# Mutating a minibinder against a Puniceispirillum nitrogen regulatory IIA protein

The target is a probable nitrogen regulatory IIA protein from Puniceispirillum.

Target sequence: MTDGSFIEQQQILVGLKVNSKKHLIEALCAEAAKAHKIESRDLCAAVMKRERLGSTGVGNGVAIPHAAINSVDEPIAVMAILDSPVAFDAADGRDVDIACLVIGPEASDQAQLQMLSSVSQVLRKATNCSKLRAAQTAAEALMAIQNITQSKAA

Starting binder: NVLEELKFFGKEFIKSMYLAYEFLLGKIEEEMPEEEREEAEELLAETFEQLFKKGEEFIEEVIEKENQ

The two are predicted to dock like this:
Amino acid sequence: MTDGSFIEQQQILVGLKVNSKKHLIEALCAEAAKAHKIESRDLCAAVMKRERLGSTGVGNGVAIPHAAINSVDEPIAVMAILDSPVAFDAADGRDVDIACLVIGPEASDQAQLQMLSSVSQVLRKATNCSKLRAAQTAAEALMAIQNITQSKAA
Amino acid sequence: NVLEELKFFGKEFIKSMYLAYEFLLGKIEEEMPEEEREEAEELLAETFEQLFKKGEEFIEEVIEKENQ
């Protein structure tokens, strides 16, 4: 069930209602903070510090906001599929409706990079994004991600 | 201080290059004819390998300065 999976059903928010880039980042950070007993304000500040270097909106309606913090031992992911897109200053100028927050431990850049790579491999494919956008529940969204990790050939 | 900001920048540069690499791979797989994909993916990988190396060298230089 979780082999090759980098996200669990509880880490997926479907139909999230936010009205801005800041609101989206705050909502993602709040969900991560709740699940891991971390201060949401500290997460949001770290993510916004990274975001100041340049938007993490990578295109096709996708953003991957991220930061490293001292208070976690393993990477954390929270994915959201938004009810309505928000402006994110993304690379292709498209508003974002799929976001995946990645928080990693400051002690290991490699752990965060591996999670970022795994998330990117899923979200770089338009068919995966279409399935996620059509999902009505976190369970449906998780199934779309699981169907994506099928082949290891070539 | 300045060295800490440069180190932060270098680490985030590497992460940003990984994101760019992955999304460009996606574009190649979806938009290029199948018979051209392998060559394009190899060129992309070789190009980004050099970018990763330069980013790592930058971070090492900053760390070395910190230790002086």
């Amino acid at each position: 069930m979780t082999d090759g999976s980098f996200i669990e059903q509880q880490q997926i928010l479907v139909g999230l209602k936010v009205n801005s880039k800041k609101h989206l980042i705050e909502a993602l950070c709040a969900e991560a903070a709740k699940a891991h007993k971390i201060e949401s304000r500290d997460l949001c500040a770290a993510v916004m510090k990274r975001e100041r270097l340049g938007s993490t909106g990578v295109g096709n309606g996708v953003a991957i906001p991220h930061a490293a913090i001292n208070s976690v031992d393993e990477p954390i992911a929270v994915m959201a599929i938004l009810d309505s897109p928000v402006a994110f200053d993304a690379a292709d100028g498209r508003d974002v409706d799929i976001a995946c927050l990645v928080i990693g431990p400051e002690a290991s850049d490699q752990a965060q990079l591996q999670m970022l790579s795994s998330v990117s491999q899923v979200l770089r494919k338009a068919t995966n994004c279409s399935k996620l956008r059509a999902a009505q529940t976190a369970a449906e969204a998780l199934m779309a991600i699981q169907n994506i990790t099928q082949s290891k050939a070539a | 201080n300045v060295l800490e900001e440069l180190k932060f920048f270098g680490k985030e540069f590497i992460k940003s290059m990984y994101l760019a690499y992955e999304f460009l791979l996606g574009k190649i797989e979806e938009e290029m004819p199948e018979e051209e994909r392998e060559e394009a993916e190899e060129l992309l990988a070789e190009t980004f390998e050099q970018l990763f190396k330069k980013g790592e060298e930058f971070i090492e230089e900053v760390i070395e300065k910190e230790n002086q």

All structures and binding changes here are computed predictions, not laboratory measurements.

## Tryptophan in place of Phe8, histidine in place of Glu12

Binder Phe8 rests against target Lys49 and Leu53, while Glu12 meets Leu53, salt-bridges Arg50 and hydrogen-bonds to His66. Could you assess whether these mutations make a better or a worse binder?

A worse one, by prediction. The candidate has no reliable pose, so its contacts are unknown. Lost charge pairing or a bulkier ring could be responsible.

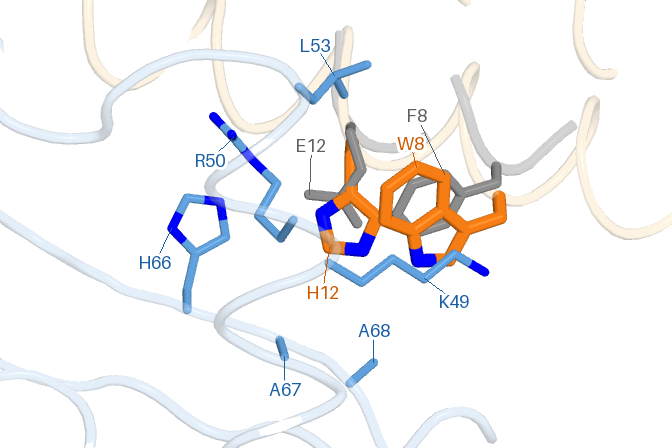
Tryptophan in place of Phe8 and histidine in place of Glu12 near target Lys49, Arg50, Leu53 and His66, with old side chains gray, new ones orange and target residues blue. Here and below, any dashes link polar atoms that lie close in one sampled model; the text counts only contacts that most of the models share.

## Aspartate in place of Glu29

Binder Glu29 forms a salt bridge with target Arg124. Would the aspartate candidate bind more weakly than the running best, or more strongly?

Probably neither; they are predicted to be roughly equal. The shorter acid makes no lasting contact, suggesting the bridge contributes little. The starting design stays.

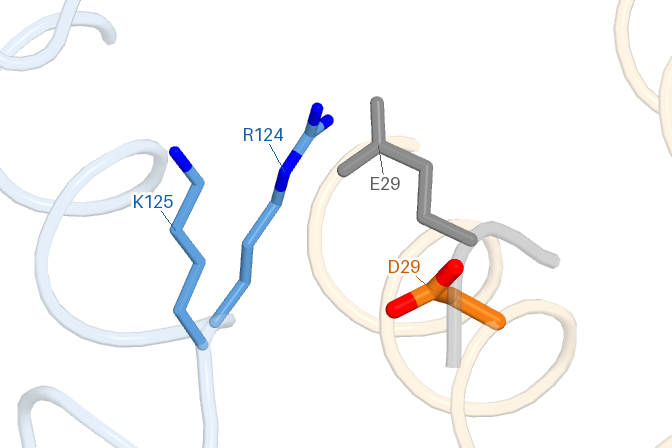
Aspartate in place of Glu29, with target Arg124 and Lys125.

## Isoleucine in place of Leu19, glutamine in place of Glu22

Binder Leu19 touches target Val58 and Leu116; Glu22 lies against Ser120 and pairs with Arg124. What's the likely effect of these mutations?

A predicted gain in binding, and both carry forward. Ile19 keeps only Leu116, while Gln22 touches Ser120 and Gln121 and hydrogen-bonds to Arg124. A neutral amide seems to suit this polar patch, though either mutation could supply the gain.

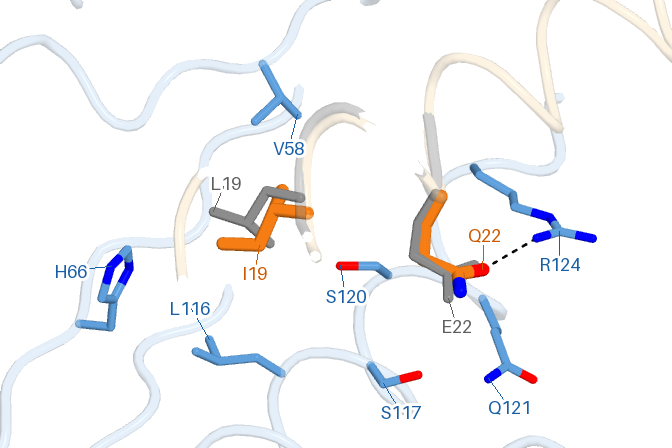
Isoleucine in place of Leu19 and glutamine in place of Glu22, with target Val58, Leu116, Ser120, Gln121 and Arg124.

## Tyrosine in place of Phe8, tryptophan in place of Tyr18

Binder Phe8 sits on target Lys49 and Leu53, and Tyr18 on Leu113. Do these mutations make a better binder?

Yes, the prediction improves, and both join the running best. Tyr8 keeps the ring's contacts and adds a hydrogen bond to the backbone of target Arg50. Trp18 retains Leu113 and hydrogen-bonds to Ser117, while binder Glu5 gains a salt bridge with Lys49. Added polar bonding may help, but the credit cannot be divided.

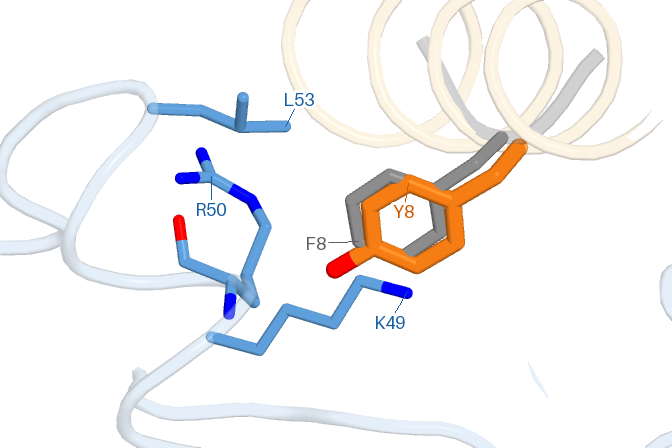
Tyrosine in place of Phe8, with target Lys49, Arg50 and Leu53.

## Tyrosine in place of Gln22, valine in place of Phe23

Binder Gln22 hydrogen-bonds to target Arg124, and Phe23 nestles among Val58, Val62, Ile64, Ser120, Leu123 and Arg124. True or false: these mutations weaken binding.

True, predicted binding falls sharply. Tyr22 spreads over target Ser117, Ser120, Gln121 and Arg124 without the hydrogen bond, and Val23 reaches only Val58. Binder Trp18 also loses Ser117, and Ile19 loses Leu116. An underfilled hydrophobic pocket is a plausible cause, although tyrosine may contribute.

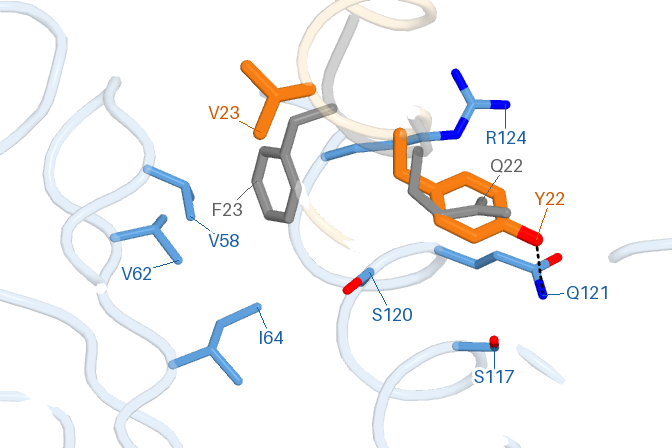
Tyrosine in place of Gln22 and valine in place of Phe23, with target Val58, Val62, Ile64, Ser120 and Arg124.

## Lysine in place of Glu41

Glu41, on the binder's second helix, has no lasting target contact. Would you expect lysine to make the binder better or worse?

Neither; predicted binding stays comparable. Lys41 makes no lasting contact either, so the charge reversal is probably too remote to matter. It is not kept.

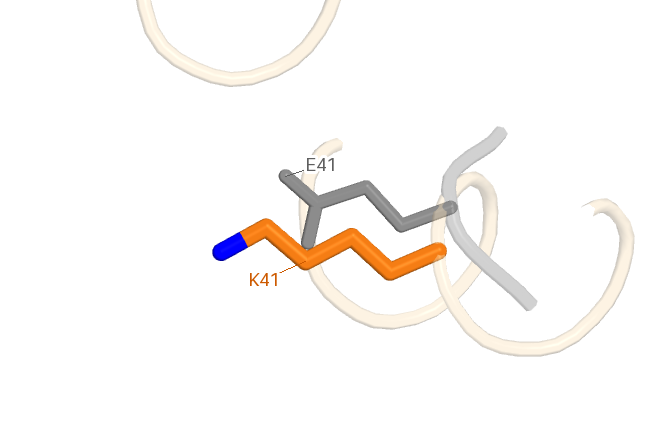
Lysine in place of Glu41, with no target residue close enough to draw.

## Isoleucine in place of Val2

Val2, at the start of the binder's first helix, makes no consistent target contact. Would isoleucine bind more weakly than the running best, or more strongly?

The two are predicted to be about equal. Ile2 also stays clear of the target, presumably leaving its extra carbon nothing to cover. Val2 remains.

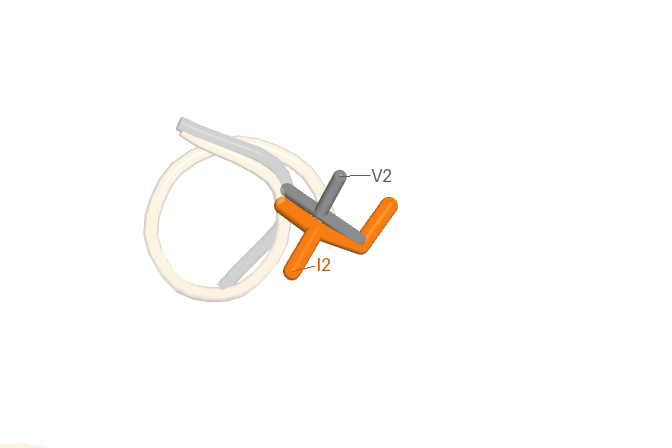
Isoleucine in place of Val2, with no target residue near enough to show.

## Glutamine in place of Lys11, isoleucine in place of Phe23

Binder Lys11 salt-bridges target Asp109, and Phe23 fills the pocket around Val62, Ile64 and Leu123. What's the likely effect of this pair?

A large predicted loss. Gln11 only grazes Asp109, and Ile23 keeps just Val58 and Arg124. Binder Gln22 gains a backbone hydrogen bond to Arg124, but that apparently cannot offset the thinner packing and lost charge pair.

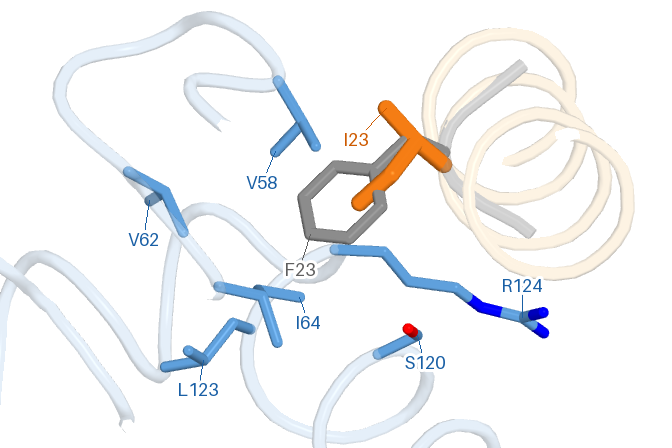
Isoleucine in place of Phe23, with target Val58, Val62, Ile64, Leu123 and Arg124.

## Alanine in place of Gly26, glutamine in place of Glu30

Binder Gly26 brushes target Arg124, while Glu30 touches Ala126 and hydrogen-bonds to its backbone. Do these mutations improve the binder?

No, it is predicted to be worse. Ala26 presses against Arg124, and Gln30 bonds to the backbones of Arg124 and Ala126. However, binder Glu29 loses salt bridges to Arg124 and Lys125, and Trp18 its bond to Ser117. The new contacts may come at the cost of shifting the helix.

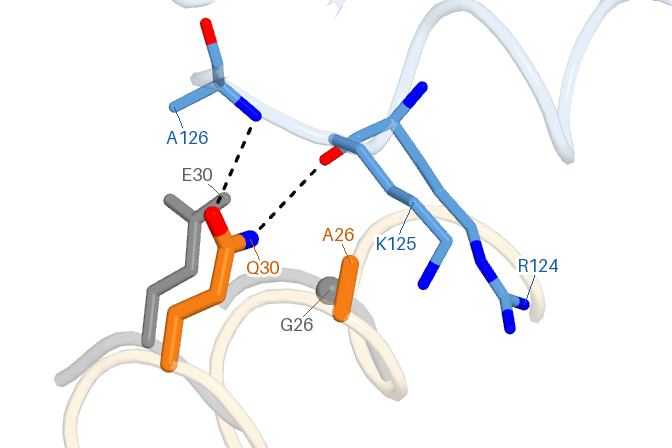
Alanine in place of Gly26 and glutamine in place of Glu30, with target Arg124, Lys125 and Ala126.

## Serine in place of Tyr8

Binder Tyr8 covers target Lys49 and Leu53 and bonds to the Arg50 backbone. True or false: serine makes a weaker binder.

True, and by a wide predicted margin. Ser8 holds no lasting contact, and binder Glu5 loses its bridge to Lys49. This single mutation suggests that a hydroxyl is of little use without the ring that provides reach and packing.

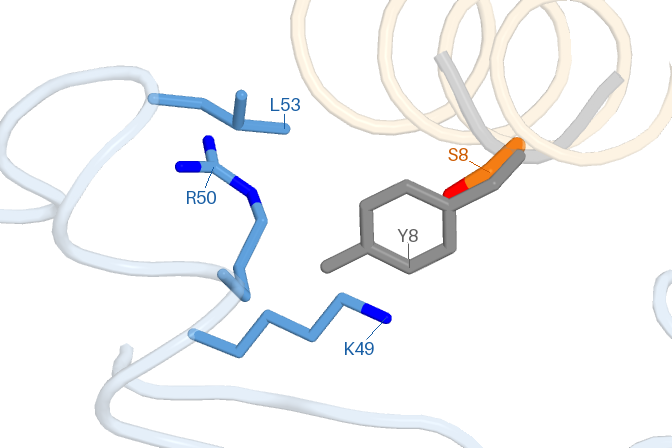
Serine in place of Tyr8, with target Lys49, Arg50 and Leu53.

## Serine in place of Ile14, alanine in place of Gln22

Binder Ile14 has no stable contact in the running best; Gln22 touches target Ser120 and bonds to Arg124. Can you judge whether this candidate is better or worse?

Much worse, by prediction. Ser14 makes no stable contact either, and Ala22 only skims its two neighbours. Binder Glu5 and Trp18 lose target Lys49 and Ser117, respectively. The missing amide may matter, or serine may destabilize the helix.

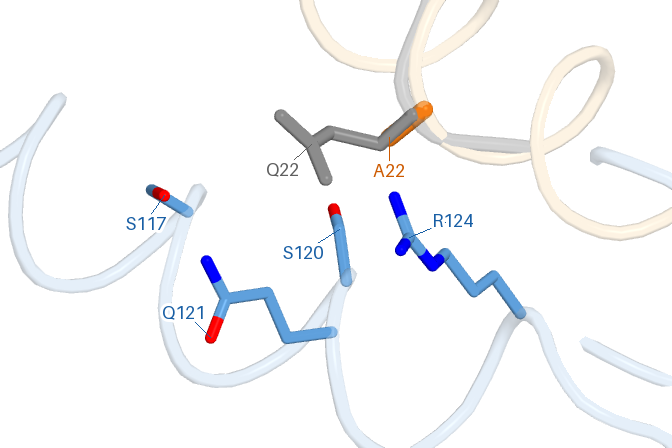
Alanine in place of Gln22, with target Ser120, Gln121 and Arg124.

## Arginine in place of Glu5, histidine in place of Phe23

Binder Glu5 pairs with target Lys49, and Phe23 occupies the hydrophobic pocket. Would this candidate bind more weakly or more strongly?

Far more weakly, the prediction says, and no dependable pose emerges. Arginine could repel Lys49, and histidine's polar ring may be a poor match for the pocket.

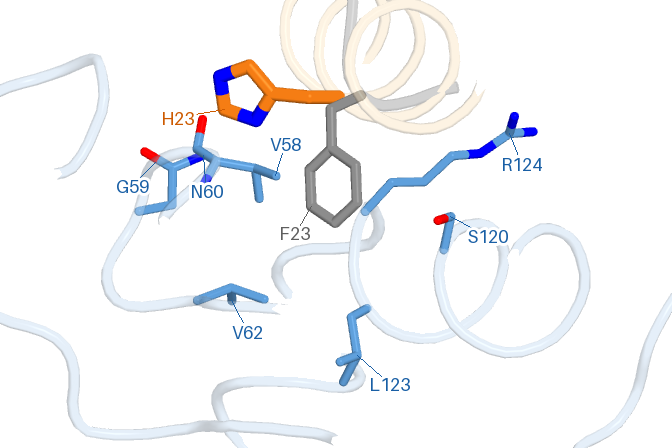
Histidine in place of Phe23, with target Val58, Val62, Ser120, Leu123 and Arg124.

## Methionine in place of Tyr8, lysine in place of Glu30

Binder Tyr8 contacts target Lys49, Arg50 and Leu53, while Glu30 bonds to the Ala126 backbone. What's the likely effect of replacing both?

A steep predicted drop. Met8 retains only Lys49, and Lys30 touches Ala126 without the hydrogen bond. Binder Ile19 gains target Val58, but Glu5 loses its salt bridge. A flexible chain may substitute poorly for the ring, and lysine may be unwelcome near target Arg124 and Lys125.

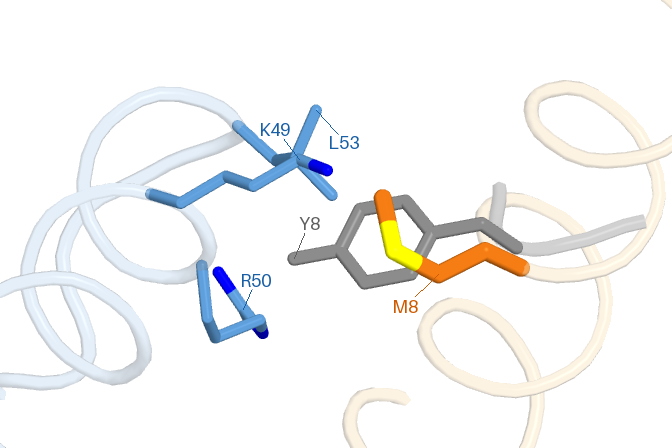
Methionine in place of Tyr8, with target Lys49, Arg50 and Leu53.

## Tyrosine in place of Glu12, valine in place of Phe23

Binder Glu12 salt-bridges target Arg50 and touches Leu53; Phe23 sits in its pocket. Does this pair make a better binder?

No, a far worse one is predicted, with no trustworthy pose. Removing a charge pair and shrinking the pocket residue could loosen two separate anchors, though their shares are unknown.

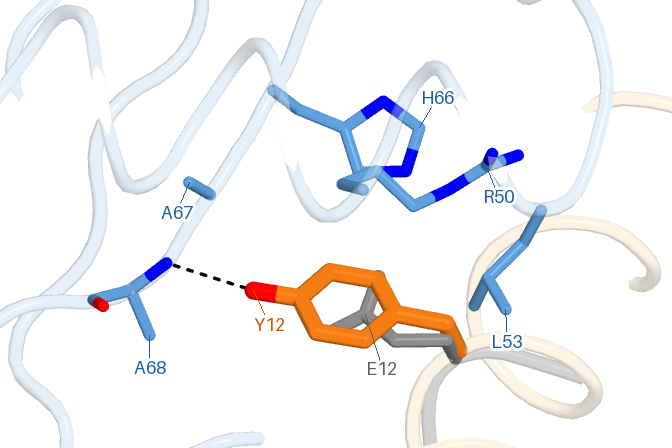
Tyrosine in place of Glu12, with target Arg50, Leu53 and His66.

## Valine in place of Ile19, proline in place of Phe23

Binder Ile19 leans on target Leu116, beside the pocket holding Phe23. True or false: these mutations weaken binding.

True; the computed loss is large. Val19 touches Ile64 and Leu116, and its backbone bonds to Ser120, but Pro23 meets only Val58. Proline probably leaves the pocket mostly empty and may also kink the helix.

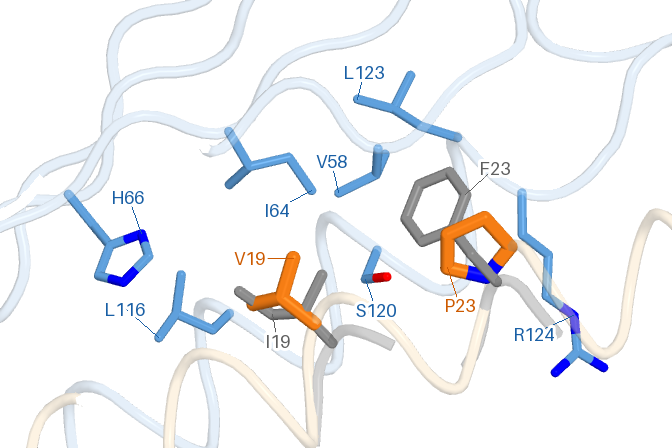
Valine in place of Ile19 and proline in place of Phe23, with target Val58, Ile64, Leu116, Ser120 and Leu123.

## Asparagine in place of Gln22

Binder Gln22 lies against target Ser120 and hydrogen-bonds to Arg124. Could you say whether asparagine is better or worse?

Neither; the predictions are comparable. Asn22 preserves both contacts, and binder Ile14 picks up target Leu113. Either amide seems long enough for the job. Gln22 stays.

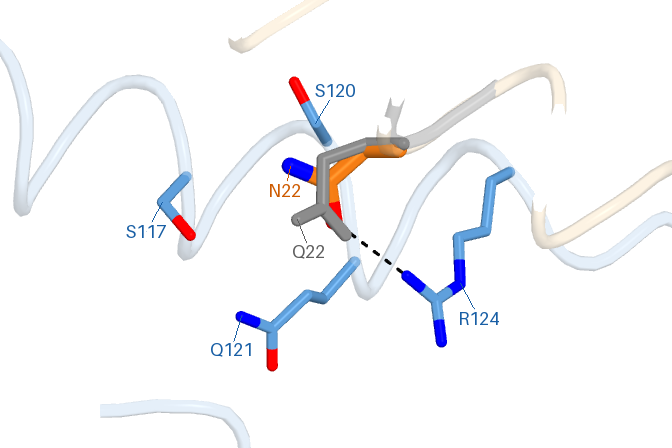
Asparagine in place of Gln22, with target Ser120, Gln121 and Arg124.

## Lysine in place of Glu5, phenylalanine in place of Ile19

Binder Glu5 bridges to target Lys49, and Ile19 rests on Leu116. Would this candidate bind more weakly than the running best, or more strongly?

Much more weakly, by prediction, and its placement is uncertain. Lysine may repel Lys49, while phenylalanine may crowd a site that accommodates leucine and isoleucine.

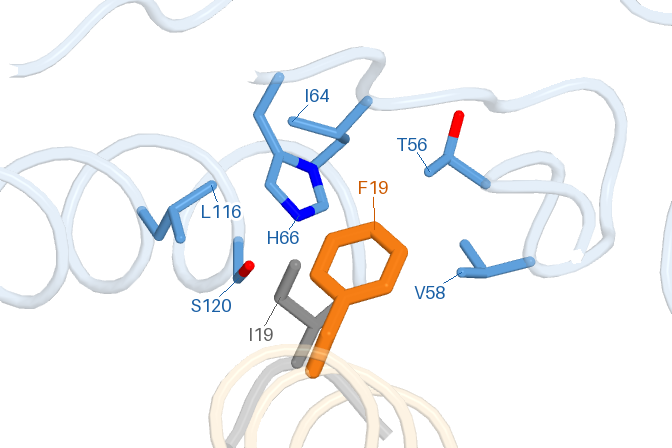
Phenylalanine in place of Ile19, with target Val58, Ile64, His66 and Leu116.

## Valine in place of Trp18

Binder Trp18 touches target Leu113 and Ser117, hydrogen-bonding to the latter. What's the likely effect of valine?

A predicted gain, and it carries forward. Val18 touches only Ser117, but binder Ile14, Lys15 and Ile19 gain target Leu113, His66 and Ile64, respectively. Glu5 and Lys11 lose their salt bridges to target Lys49 and Asp109. The smaller side chain may let the helix settle closer.

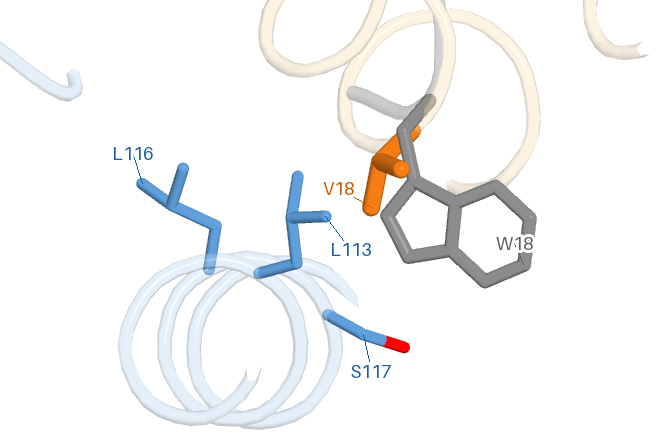
Valine in place of Trp18, with target Leu113, Leu116 and Ser117.

## What does this target want from a binder?

The best design overall has tyrosine in place of Phe8, valine in place of Tyr18, isoleucine in place of Leu19 and glutamine in place of Glu22. It is predicted to bind far better than the start, with a confidently modelled interface.

Final binder: NVLEELKYFGKEFIKSMVIAYQFLLGKIEEEMPEEEREEAEELLAETFEQLFKKGEEFIEEVIEKENQ

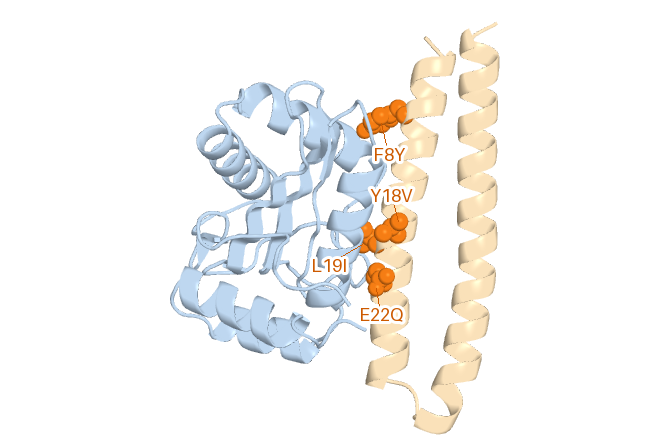
The final complex, with the target pale blue, the binder pale orange and side chains that differ from the start as orange spheres.

The predictions favor one helix with an aromatic anchor toward each end. Binder Tyr8 covers target Lys49 and Leu53 and bonds to the Arg50 backbone. Phe23 fills the pocket of Val58, Val62, Ile64 and Leu123; every candidate replacing it fares far worse, though each carries a second mutation.

Between these anchors, the predictions favor compact hydrophobic side chains at binder positions 18 and 19, and an amide at 22 for target Arg124. The best design also keeps Ile14 against target Leu113, Glu12 and Ser16 bonded to Arg50, and Lys15 bonded to Asp109 and Gln112. Glu30 holds the target's Ala126 backbone, while the salt bridges from binder Glu5, Lys11 and Glu29 each look dispensable.

The predictions argue against a small side chain at binder position 8 and tryptophan at 18. On the less certain evidence of paired mutations, they also discourage replacing Phe23 or Glu12, a bulky ring at 19, and positive charge at 5 or 30.